Nanobody substitutions against a TF-B3 domain-containing protein from Acer

A proline, set in a strand just after an arginine and an isoleucine, marked the site on this target, a TF-B3 domain-containing protein from Acer (maple). Neighbouring strands and lysine-bearing loops made up much of the surrounding surface. The binder was a nanobody (VHH) of 113 residues. All structures and outcomes described here were computed, and none was checked by experiment.

Target sequence, possibly one domain of the full protein: MASIFTKPLSKTDVSHRLAIPSKKLNEITTLSLGKKVRIPVIDATGRQWSFLLSTRNKGKFLKPVISGKEWLEFVKKKQLRKGDYITLCRETNQNKEVRFRIGIKYTGISIVLFGATIRTS

Starting nanobody: QVQLQESGGGLVQAGGSLRLSCAASGNIFSDFDQGWYRQAPGKEREFVAAIDFDDDTKYADSVKGRFTISRDNAKNTVYLQMNSLKPEDTAVYYCASNLRYYWGQGTQVTVSS

Predicted complex (target, then binder):
Amino acid sequence: MASIFTKPLSKTDVSHRLAIPSKKLNEITTLSLGKKVRIPVIDATGRQWSFLLSTRNKGKFLKPVISGKEWLEFVKKKQLRKGDYITLCRETNQNKEVRFRIGIKYTGISIVLFGATIRTS
Amino acid sequence: QVQLQESGGGLVQAGGSLRLSCAASGNIFSDFDQGWYRQAPGKEREFVAAIDFDDDTKYADSVKGRFTISRDNAKNTVYLQMNSLKPEDTAVYYCASNLRYYWGQGTQVTVSS
């Protein structure tokens, strides 16, 4: 399993769209300006998310983002906040099959109560 | 969730032709990468052909000039036209999509001499 990137979440990442480090885009895929691709991504619980990866034009620069309903639902379901970290990983097996995985590191205080994670800060 | 189903495999004599199809169902198929891979008994699965998001194609050296990949987005289907087939083309052929996340079950191609 190879890490593509780890980053802290910004306010925009949790409220609108996840900015992808531009230098890491080609470790996910080559994506031309104005094109979109749905990336199946598996979280630590084994749930598959269908994230929409696209490029935004900002001046002369491609700005890759993950956006849309699936990303915002992921943020809501995982109770992600500004300052939490995510890691995107890629696995390739001997049959050339690829899996993308997303990991979370919470930076606030939390407890587990009756099997549920409670964010206290 | 995308499901892929290959068809068009079979037995053919050397020098013959086959056309493989890969039909996709489930989520939207457009703007996805698609590719063909093959695996002969006792060998690793190998790349055959791909068509990217811009309809640019790539081929393994062993099939260039003989195989052609194409796509019909209206039918959510990718094709592999295989001409001038050789015994070494004998393998199970697999279709893959969405950055090799989704795979079909494979279709057997057997080329007899």

Residues were numbered sequentially along each chain, without an antibody numbering scheme. In the starting model, the nanobody's CDR3 made most of the contacts. Its Asn98, Tyr101 and Tyr102 gathered around the target's Pro40, its Leu99 lay against the target's Thr29, Ile39 and Phe100, and its Arg100 paired backbone to backbone with the target's Val98. In CDR1, Phe32 rested on the target's Arg38, while the framework residues Arg45 and Trp103 met the target from Asn95 to Glu97. A script chose the substitutions, and each candidate was made from the running best and compared with it.

The first candidate carried D56N in CDR2, where Asp56 had no steady contact with the target. It was a better predicted binder and became the running best. Asn56 made no steady contact either. Elsewhere, the nanobody's Phe53 gained contact with the target's Leu31, while its Phe32, Asn98 and Arg100 lost their packing against the target's Arg38, Pro40 and Lys96, respectively. Removing a negative charge from an aspartate-rich loop may have changed how that loop sat, but the contacts did not explain the gain.

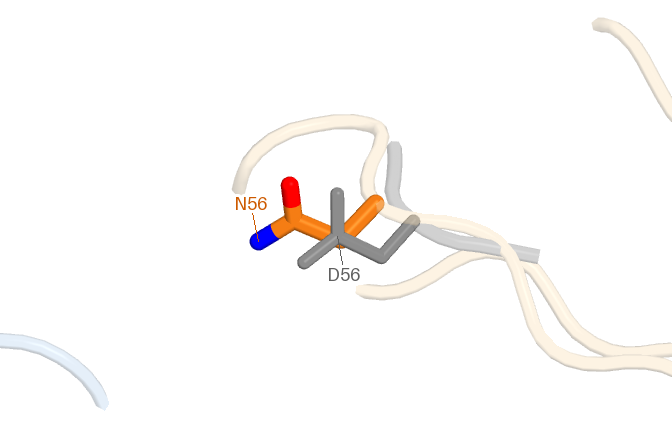
D56N with the old side chain in gray and the new one in orange; target residues, blue in these close-ups, were too distant to be drawn here. Throughout, dashed lines are the polar contacts of just the one model drawn; the description keeps to bonds found in a majority of the models.

D54S changed another CDR2 aspartate, one that in the running best hydrogen-bonded to the target's Ser32 and formed a salt bridge with its Lys35. This candidate ranked worse. Ser54 had no steady partner, and the nanobody shifted, picking up hydrogen bonds to the target's Thr29 and Thr30 but losing the one from its Asn98 to the backbone of the target's Arg38. Serine is short and uncharged, so the likely cost was the charge pairing that had tethered CDR2 to this target loop.

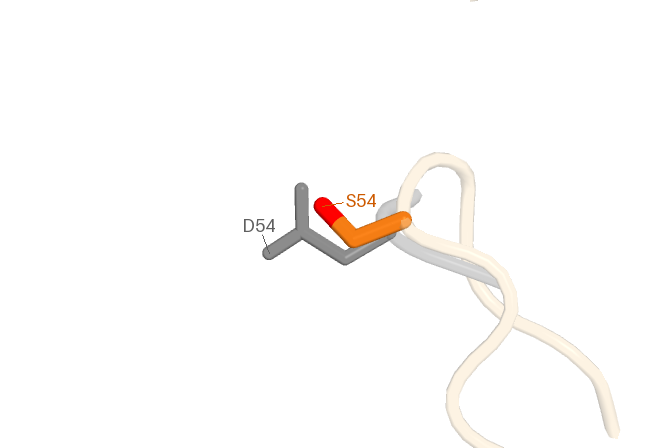
D54S, with the old binder laid onto the new pose and no target residue near enough to draw.

In CDR3, R100K replaced an arginine that hydrogen-bonded to the backbone of the target's Lys96, paired with and lay against its Val98, and sat near the like charge of its Arg90. The substitution was predicted to be harmful. Lys100 kept both kinds of contact with Val98 and remained near Arg90, but the bond to the Lys96 backbone disappeared, as did the nanobody's Phe53 contacts with the target's Leu31 and Val37. Positive charge alone was apparently insufficient, perhaps because lysine lacks arginine's broad, flat group of hydrogen-bond donors.

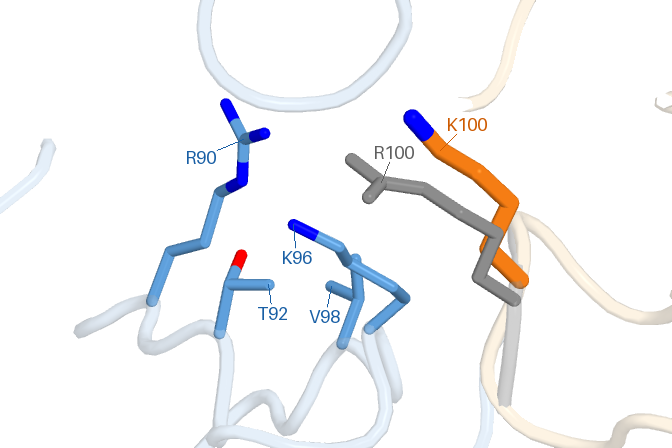
R100K with the target's Arg90, Thr92, Lys96 and Val98.

D54N put an amide in place of the carboxylate that engaged the target's Ser32 and Lys35. The result was a much poorer predicted binder. Asn54 held neither partner, the pose moved, and the nanobody's Asn98 again let go of the target's Arg38 backbone. Asparagine is nearly the same shape as aspartate, so this result and the serine one together suggested that position 54 needed its negative charge. The same exchange had helped at position 56, where the aspartate had no target partner to lose.

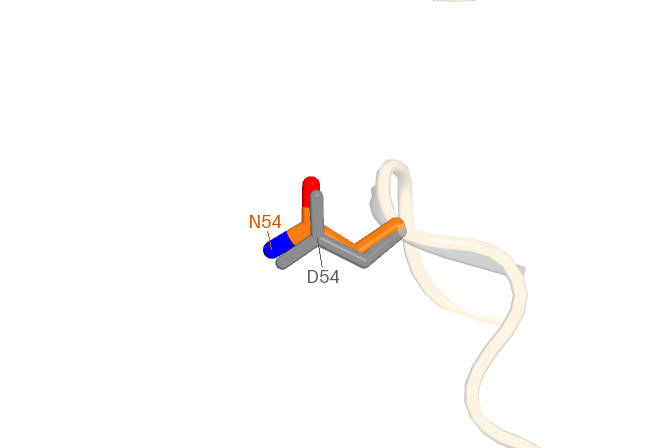
D54N, with the old binder laid onto the new pose; no target residue lay close enough to be shown.

The next candidate introduced Q34H in CDR1, at a glutamine without any steady target contact. It ranked better and became the running best, so the candidates that followed carried Q34H/D56N. His34 also stayed clear of the target. The nanobody's Asp54 now lay against the target's Lys35, while its Phe53, Leu99 and Tyr102 lost contact with the target's Leu31, Ile28 and Pro40, respectively. An indirect effect on the seating of the loops was possible, though the contacts gave no clear reason for the improvement.

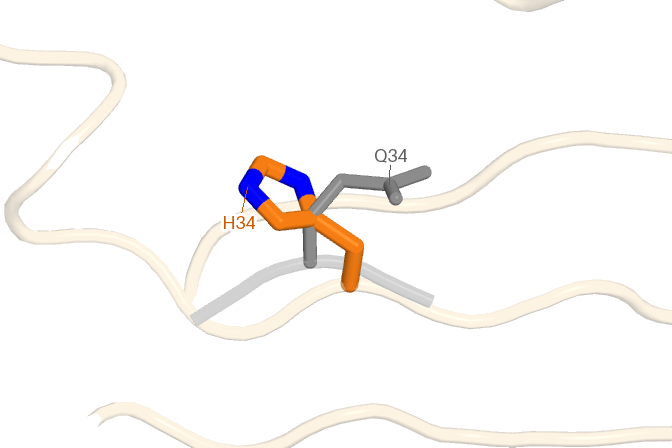
Q34H, with no target residue within drawing distance.

Y102H altered a CDR3 tyrosine that had touched the target's Pro40 and Gln48 in the starting model but had no steady contact in the running best. The candidate ranked far worse. No reliable binding pose emerged, so the contacts of His102 could not be read. The larger tyrosine ring may have supported the shape of CDR3, but the loss of a steady target contact could not have been the cause.

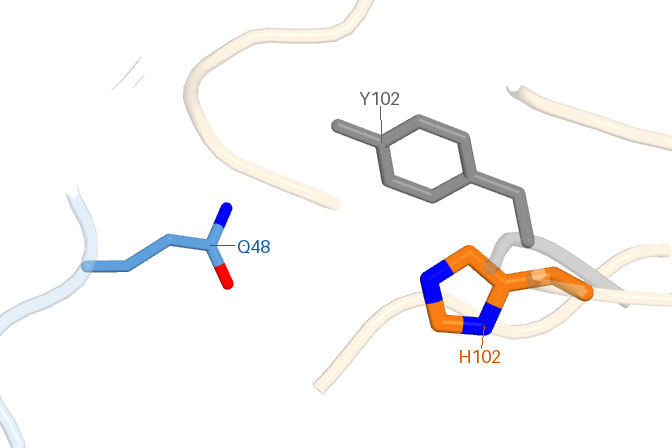
Y102H beside the target's Gln48.

Y101S removed the neighbouring ring. The nanobody's Tyr101 had lain against the target's Pro40 and Arg99 and hydrogen-bonded to its Gln48, with a backbone hydrogen bond to Arg99 as well. The candidate was a poorer predicted binder. In a shifted pose, Ser101 only grazed the target's Val98 and Phe100, and the nanobody's Leu99 came away from the target's Ile39. A salt bridge from the framework's Arg45 to the target's Glu97 did not compensate. Serine kept a hydroxyl but presumably lacked the ring needed to cover the proline and carry that hydroxyl out to Gln48.

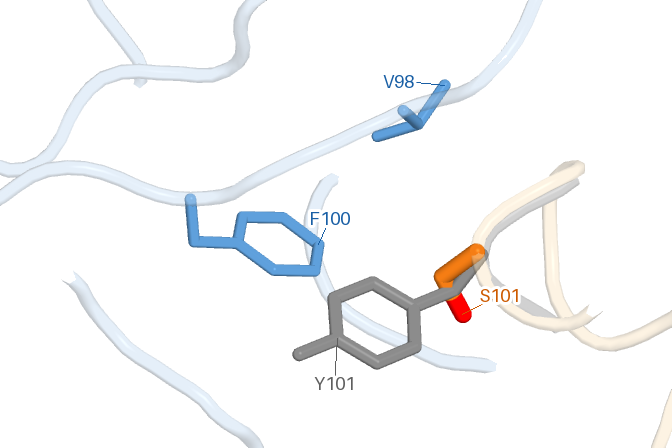
Y101S with the target's Val98 and Phe100, the old binder laid onto the new pose.

With L99T, threonine replaced the CDR3 leucine that nestled against the target's Ile39 and Phe100. This was predicted to be very harmful. Thr99 still touched both residues, but the nanobody moved, and its Tyr37, Phe53 and Asp54 lost their respective contacts with the target's Lys96, Val37 and Ser32. New contacts formed with the target's Leu31 and Lys96 instead. A shorter, partly polar side chain probably filled this hydrophobic patch less well, and may have reached it only at the expense of the wider fit.

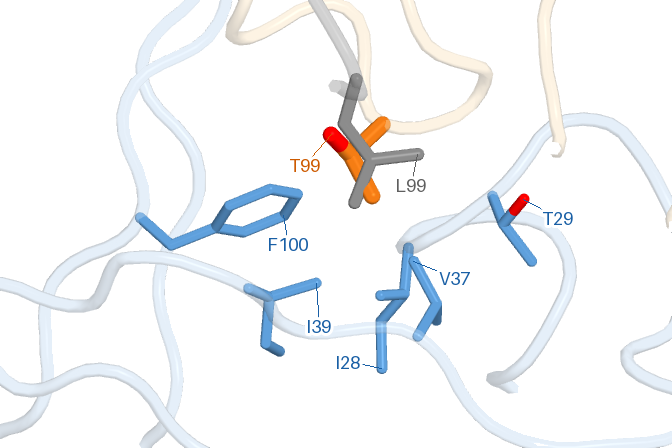
L99T among the target's Ile28, Thr29, Val37, Ile39 and Phe100.

F53G took away the CDR2 phenylalanine that rested on the target's Val37. It ranked worse than the running best. Gly53 made no steady contact, and although the nanobody's Leu99 now reached Val37, the adjacent Asp54 lost its hydrogen bond to the target's Ser32. The ring likely supplied useful nonpolar contact, and glycine's flexibility may also have loosened the loop that presented the aspartate.

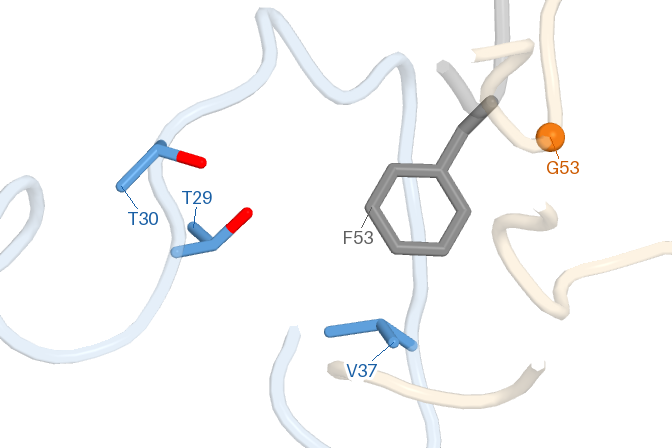
F53G near the target's Thr29, Thr30 and Val37.

R100D reversed the charge of the nanobody's Arg100, which in the running best lay along the target's Lys96 and Val98 and hydrogen-bonded to the backbone of each. This made a far poorer predicted binder, and the complex could not be modelled with confidence. An acid might have seemed suited to the target's nearby Arg90 and Lys96. However, aspartate is short and its side chain cannot donate a hydrogen bond to a backbone carbonyl, so reach and donor ability probably mattered more than charge matching.

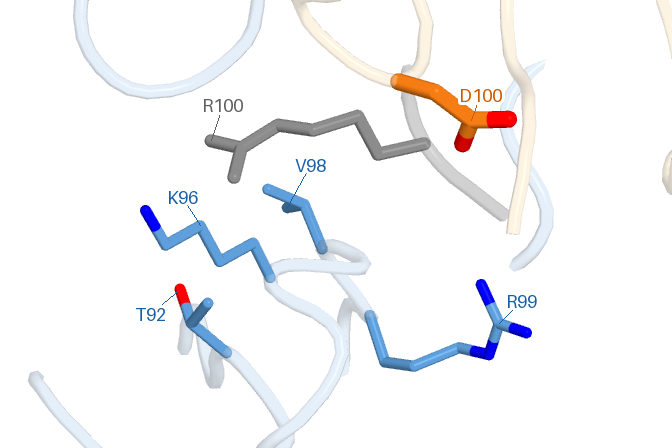
R100D with the target's Thr92, Lys96, Val98 and Arg99.

Another candidate carried N98M, at the CDR3 asparagine that hydrogen-bonded to the backbone of the target's Arg38. It ranked much worse. Met98 lay against the target's Ile39 and Pro40 without making that bond, and the nanobody's Asp54 lost its bond to the target's Ser32. The backbone at a strand edge offers polar groups that need partners, and extra nonpolar contact was seemingly a poor exchange for the amide that had provided one.

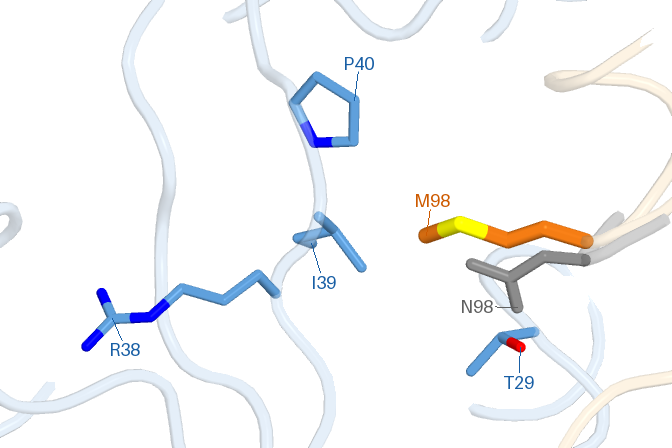
N98M with the target's Thr29, Arg38, Ile39 and Pro40, the old binder laid onto the new pose.

Y101R placed a long, charged side chain where the nanobody's tyrosine had met the target's Pro40, Gln48 and Arg99. The prediction was that this was strongly harmful, and no dependable pose was found. Arginine has length but no aromatic ring to lay on the proline, and it would probably have brought a positive charge close to the target's Arg99.

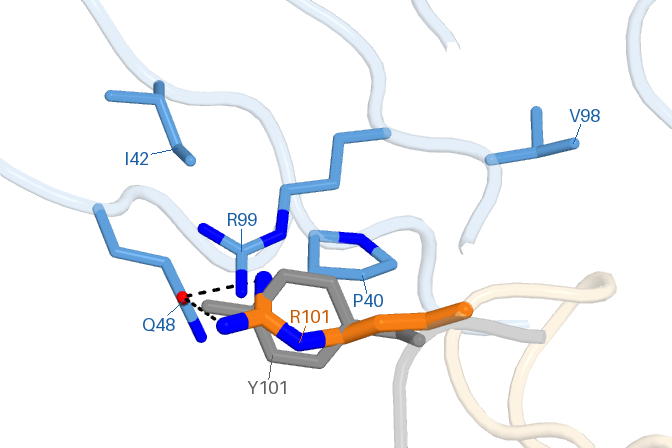
Y101R with the target's Pro40, Ile42, Gln48, Val98 and Arg99.

Y101G removed that tyrosine's side chain altogether, and with it the means of covering the target's Pro40 and reaching its Gln48. The candidate ranked far worse, and its placement on the target was uncertain. Glycine could in principle still have made the backbone bond to the target's Arg99, so the result suggested that this bond was not enough without the ring.

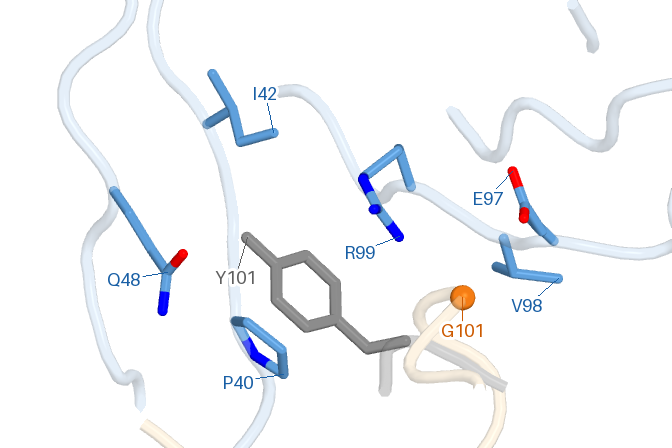
Y101G laid onto the earlier design's pose, with the target's Pro40, Ile42, Gln48, Glu97, Val98 and Arg99.

In CDR1, D31G replaced an aspartate that only brushed the target's Lys36. A poorer predicted binder resulted. Gly31 had no steady contact, the pose shifted, and CDR2 lost ground: Phe53 left the target's Val37, and Asp54 lost its hydrogen bond to the target's Ser32 and its packing against Lys35. So light an original contact hardly explained this. A more flexible CDR1, or weaker attraction to the target's lysines, might have contributed.

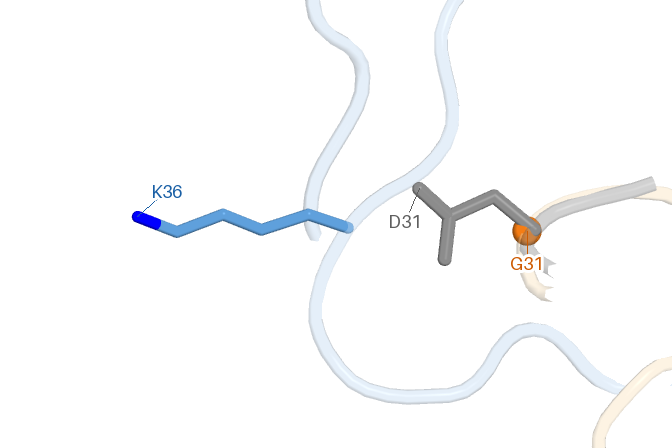
D31G next to the target's Lys36.

Y101N offered a small amide in place of the tyrosine that spanned the target's Pro40, Gln48 and Arg99. It was a much poorer predicted binder, with no trustworthy pose. Asparagine can form hydrogen bonds but has neither the reach nor the broad face of tyrosine. All the replacements tried here lacked an aromatic ring and all fared worse, although it was unclear why serine cost less than the others.

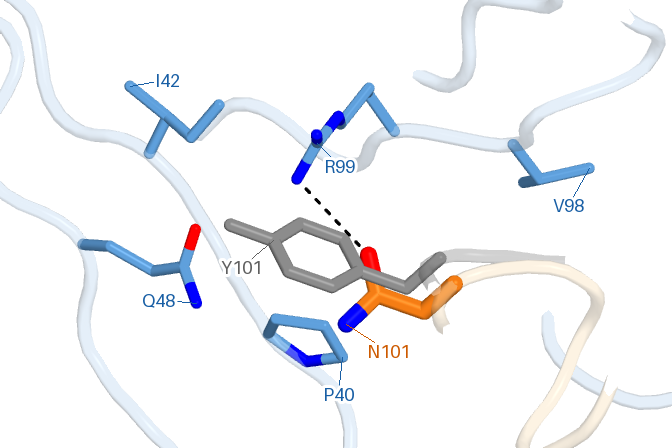
Y101N with the target's Pro40, Ile42, Gln48, Val98 and Arg99.

R100G stripped the side chain from the CDR3 arginine that ran along the target's Lys96 and Val98. This candidate ranked far below the running best, and the model did not settle on a credible pose. Glycine would have given up the side-chain contacts, and its flexibility probably made the extended backbone needed for pairing with Val98 harder to maintain.

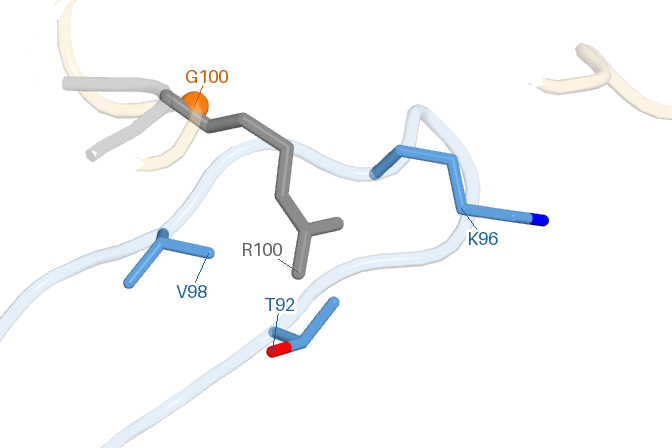
R100G laid onto the earlier design's pose, with the target's Thr92, Lys96 and Val98.

L99A reduced the leucine facing the target's Ile39 and Phe100 to a methyl group. The substitution was predicted to be severely harmful, leaving no convincing pose to inspect. Alanine is nonpolar, so the polarity of threonine was unlikely to be the whole problem at this position. Both results pointed to a need for leucine's length and bulk.

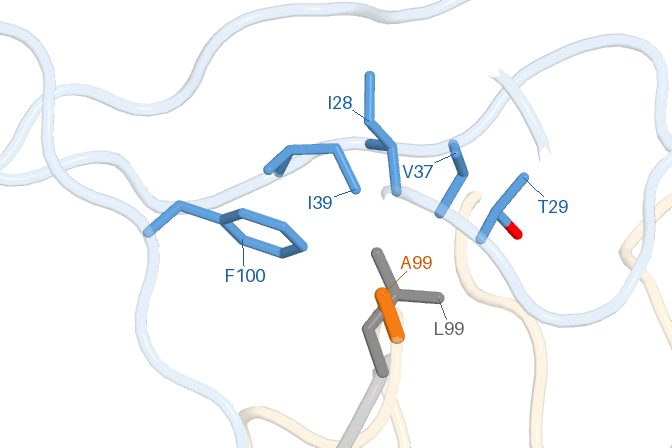
L99A among the target's Ile28, Thr29, Val37, Ile39 and Phe100.

R100N exchanged the arginine that bonded to and lay along the target's Lys96 and Val98 for a short, neutral amide. It ranked worse. Asn100 kept the hydrogen bonds to both backbones and the contact with Val98, but no longer lay against Lys96. Asparagine and lysine, which both have side-chain donors, cost less than aspartate and glycine, which have none. Arginine probably did best because it combined several donors with a long side chain that could rest on the target.

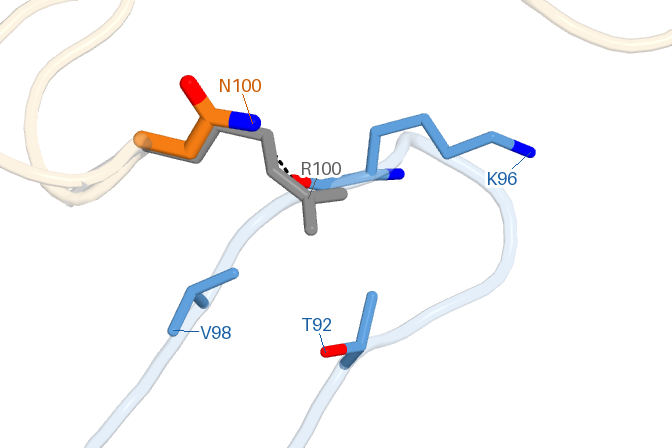
R100N with the target's Thr92, Lys96 and Val98.

N98F put an aromatic ring in place of the asparagine bonded to the target's Arg38 backbone. The candidate was a poorer predicted binder. Phe98 spread over the target's Arg38, Ile39, Pro40 and Ser50, but the hydrogen bond was gone and the nanobody shifted, with its Tyr37, Phe53 and Asp54 losing their respective contacts with the target's Lys96, Val37 and Ser32. The broad contact may have softened the penalty relative to methionine, yet neither nonpolar residue made up for the small polar one.

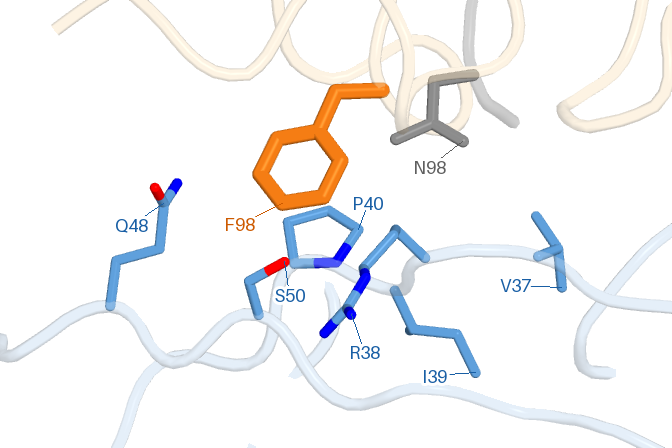
N98F with the target's Val37, Arg38, Ile39, Pro40, Gln48 and Ser50.

The best design overall was Q34H/D56N. It ranked far better than the starting nanobody, and its predicted interface was of moderate confidence.

Final sequence: QVQLQESGGGLVQAGGSLRLSCAASGNIFSDFDHGWYRQAPGKEREFVAAIDFDDNTKYADSVKGRFTISRDNAKNTVYLQMNSLKPEDTAVYYCASNLRYYWGQGTQVTVSS

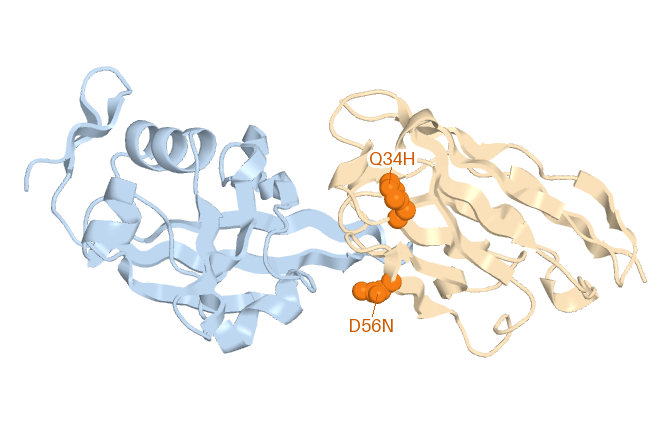
The whole final complex, with the target in pale blue, the binder in pale orange and the side chains that differ from the start as orange spheres.

The predictions favored a binder whose CDR3 carried the interface through positions 98 to 101. They called for a small polar asparagine at 98 to bond to the target's Arg38 backbone, and a full-sized hydrophobic leucine at 99 against the target's Ile39 and Phe100. Arginine suited position 100, along the target's Lys96 and Val98, and tyrosine suited 101, covering the target's Pro40 and reaching its Gln48. In CDR2 they favored a phenylalanine at 53 on the target's Val37 and a negative charge at 54 for the target's Ser32 and Lys35. The framework's Tyr37, Arg45 and Trp103 added contacts with the target from Asn95 to Glu97, but were never varied.

The changes to avoid, by these predictions, were shrinking the binder's side chains at 53 or 99 to 101, making 98 bulky and nonpolar, neutralizing 54, and placing lysine or aspartate at 100 or arginine at 101. The binder's Asp31 and Tyr102 were also best kept despite having little direct contact. Both predicted gains, His34 and Asn56, came at binder positions that made no steady contact with the target and left the central side chains unchanged.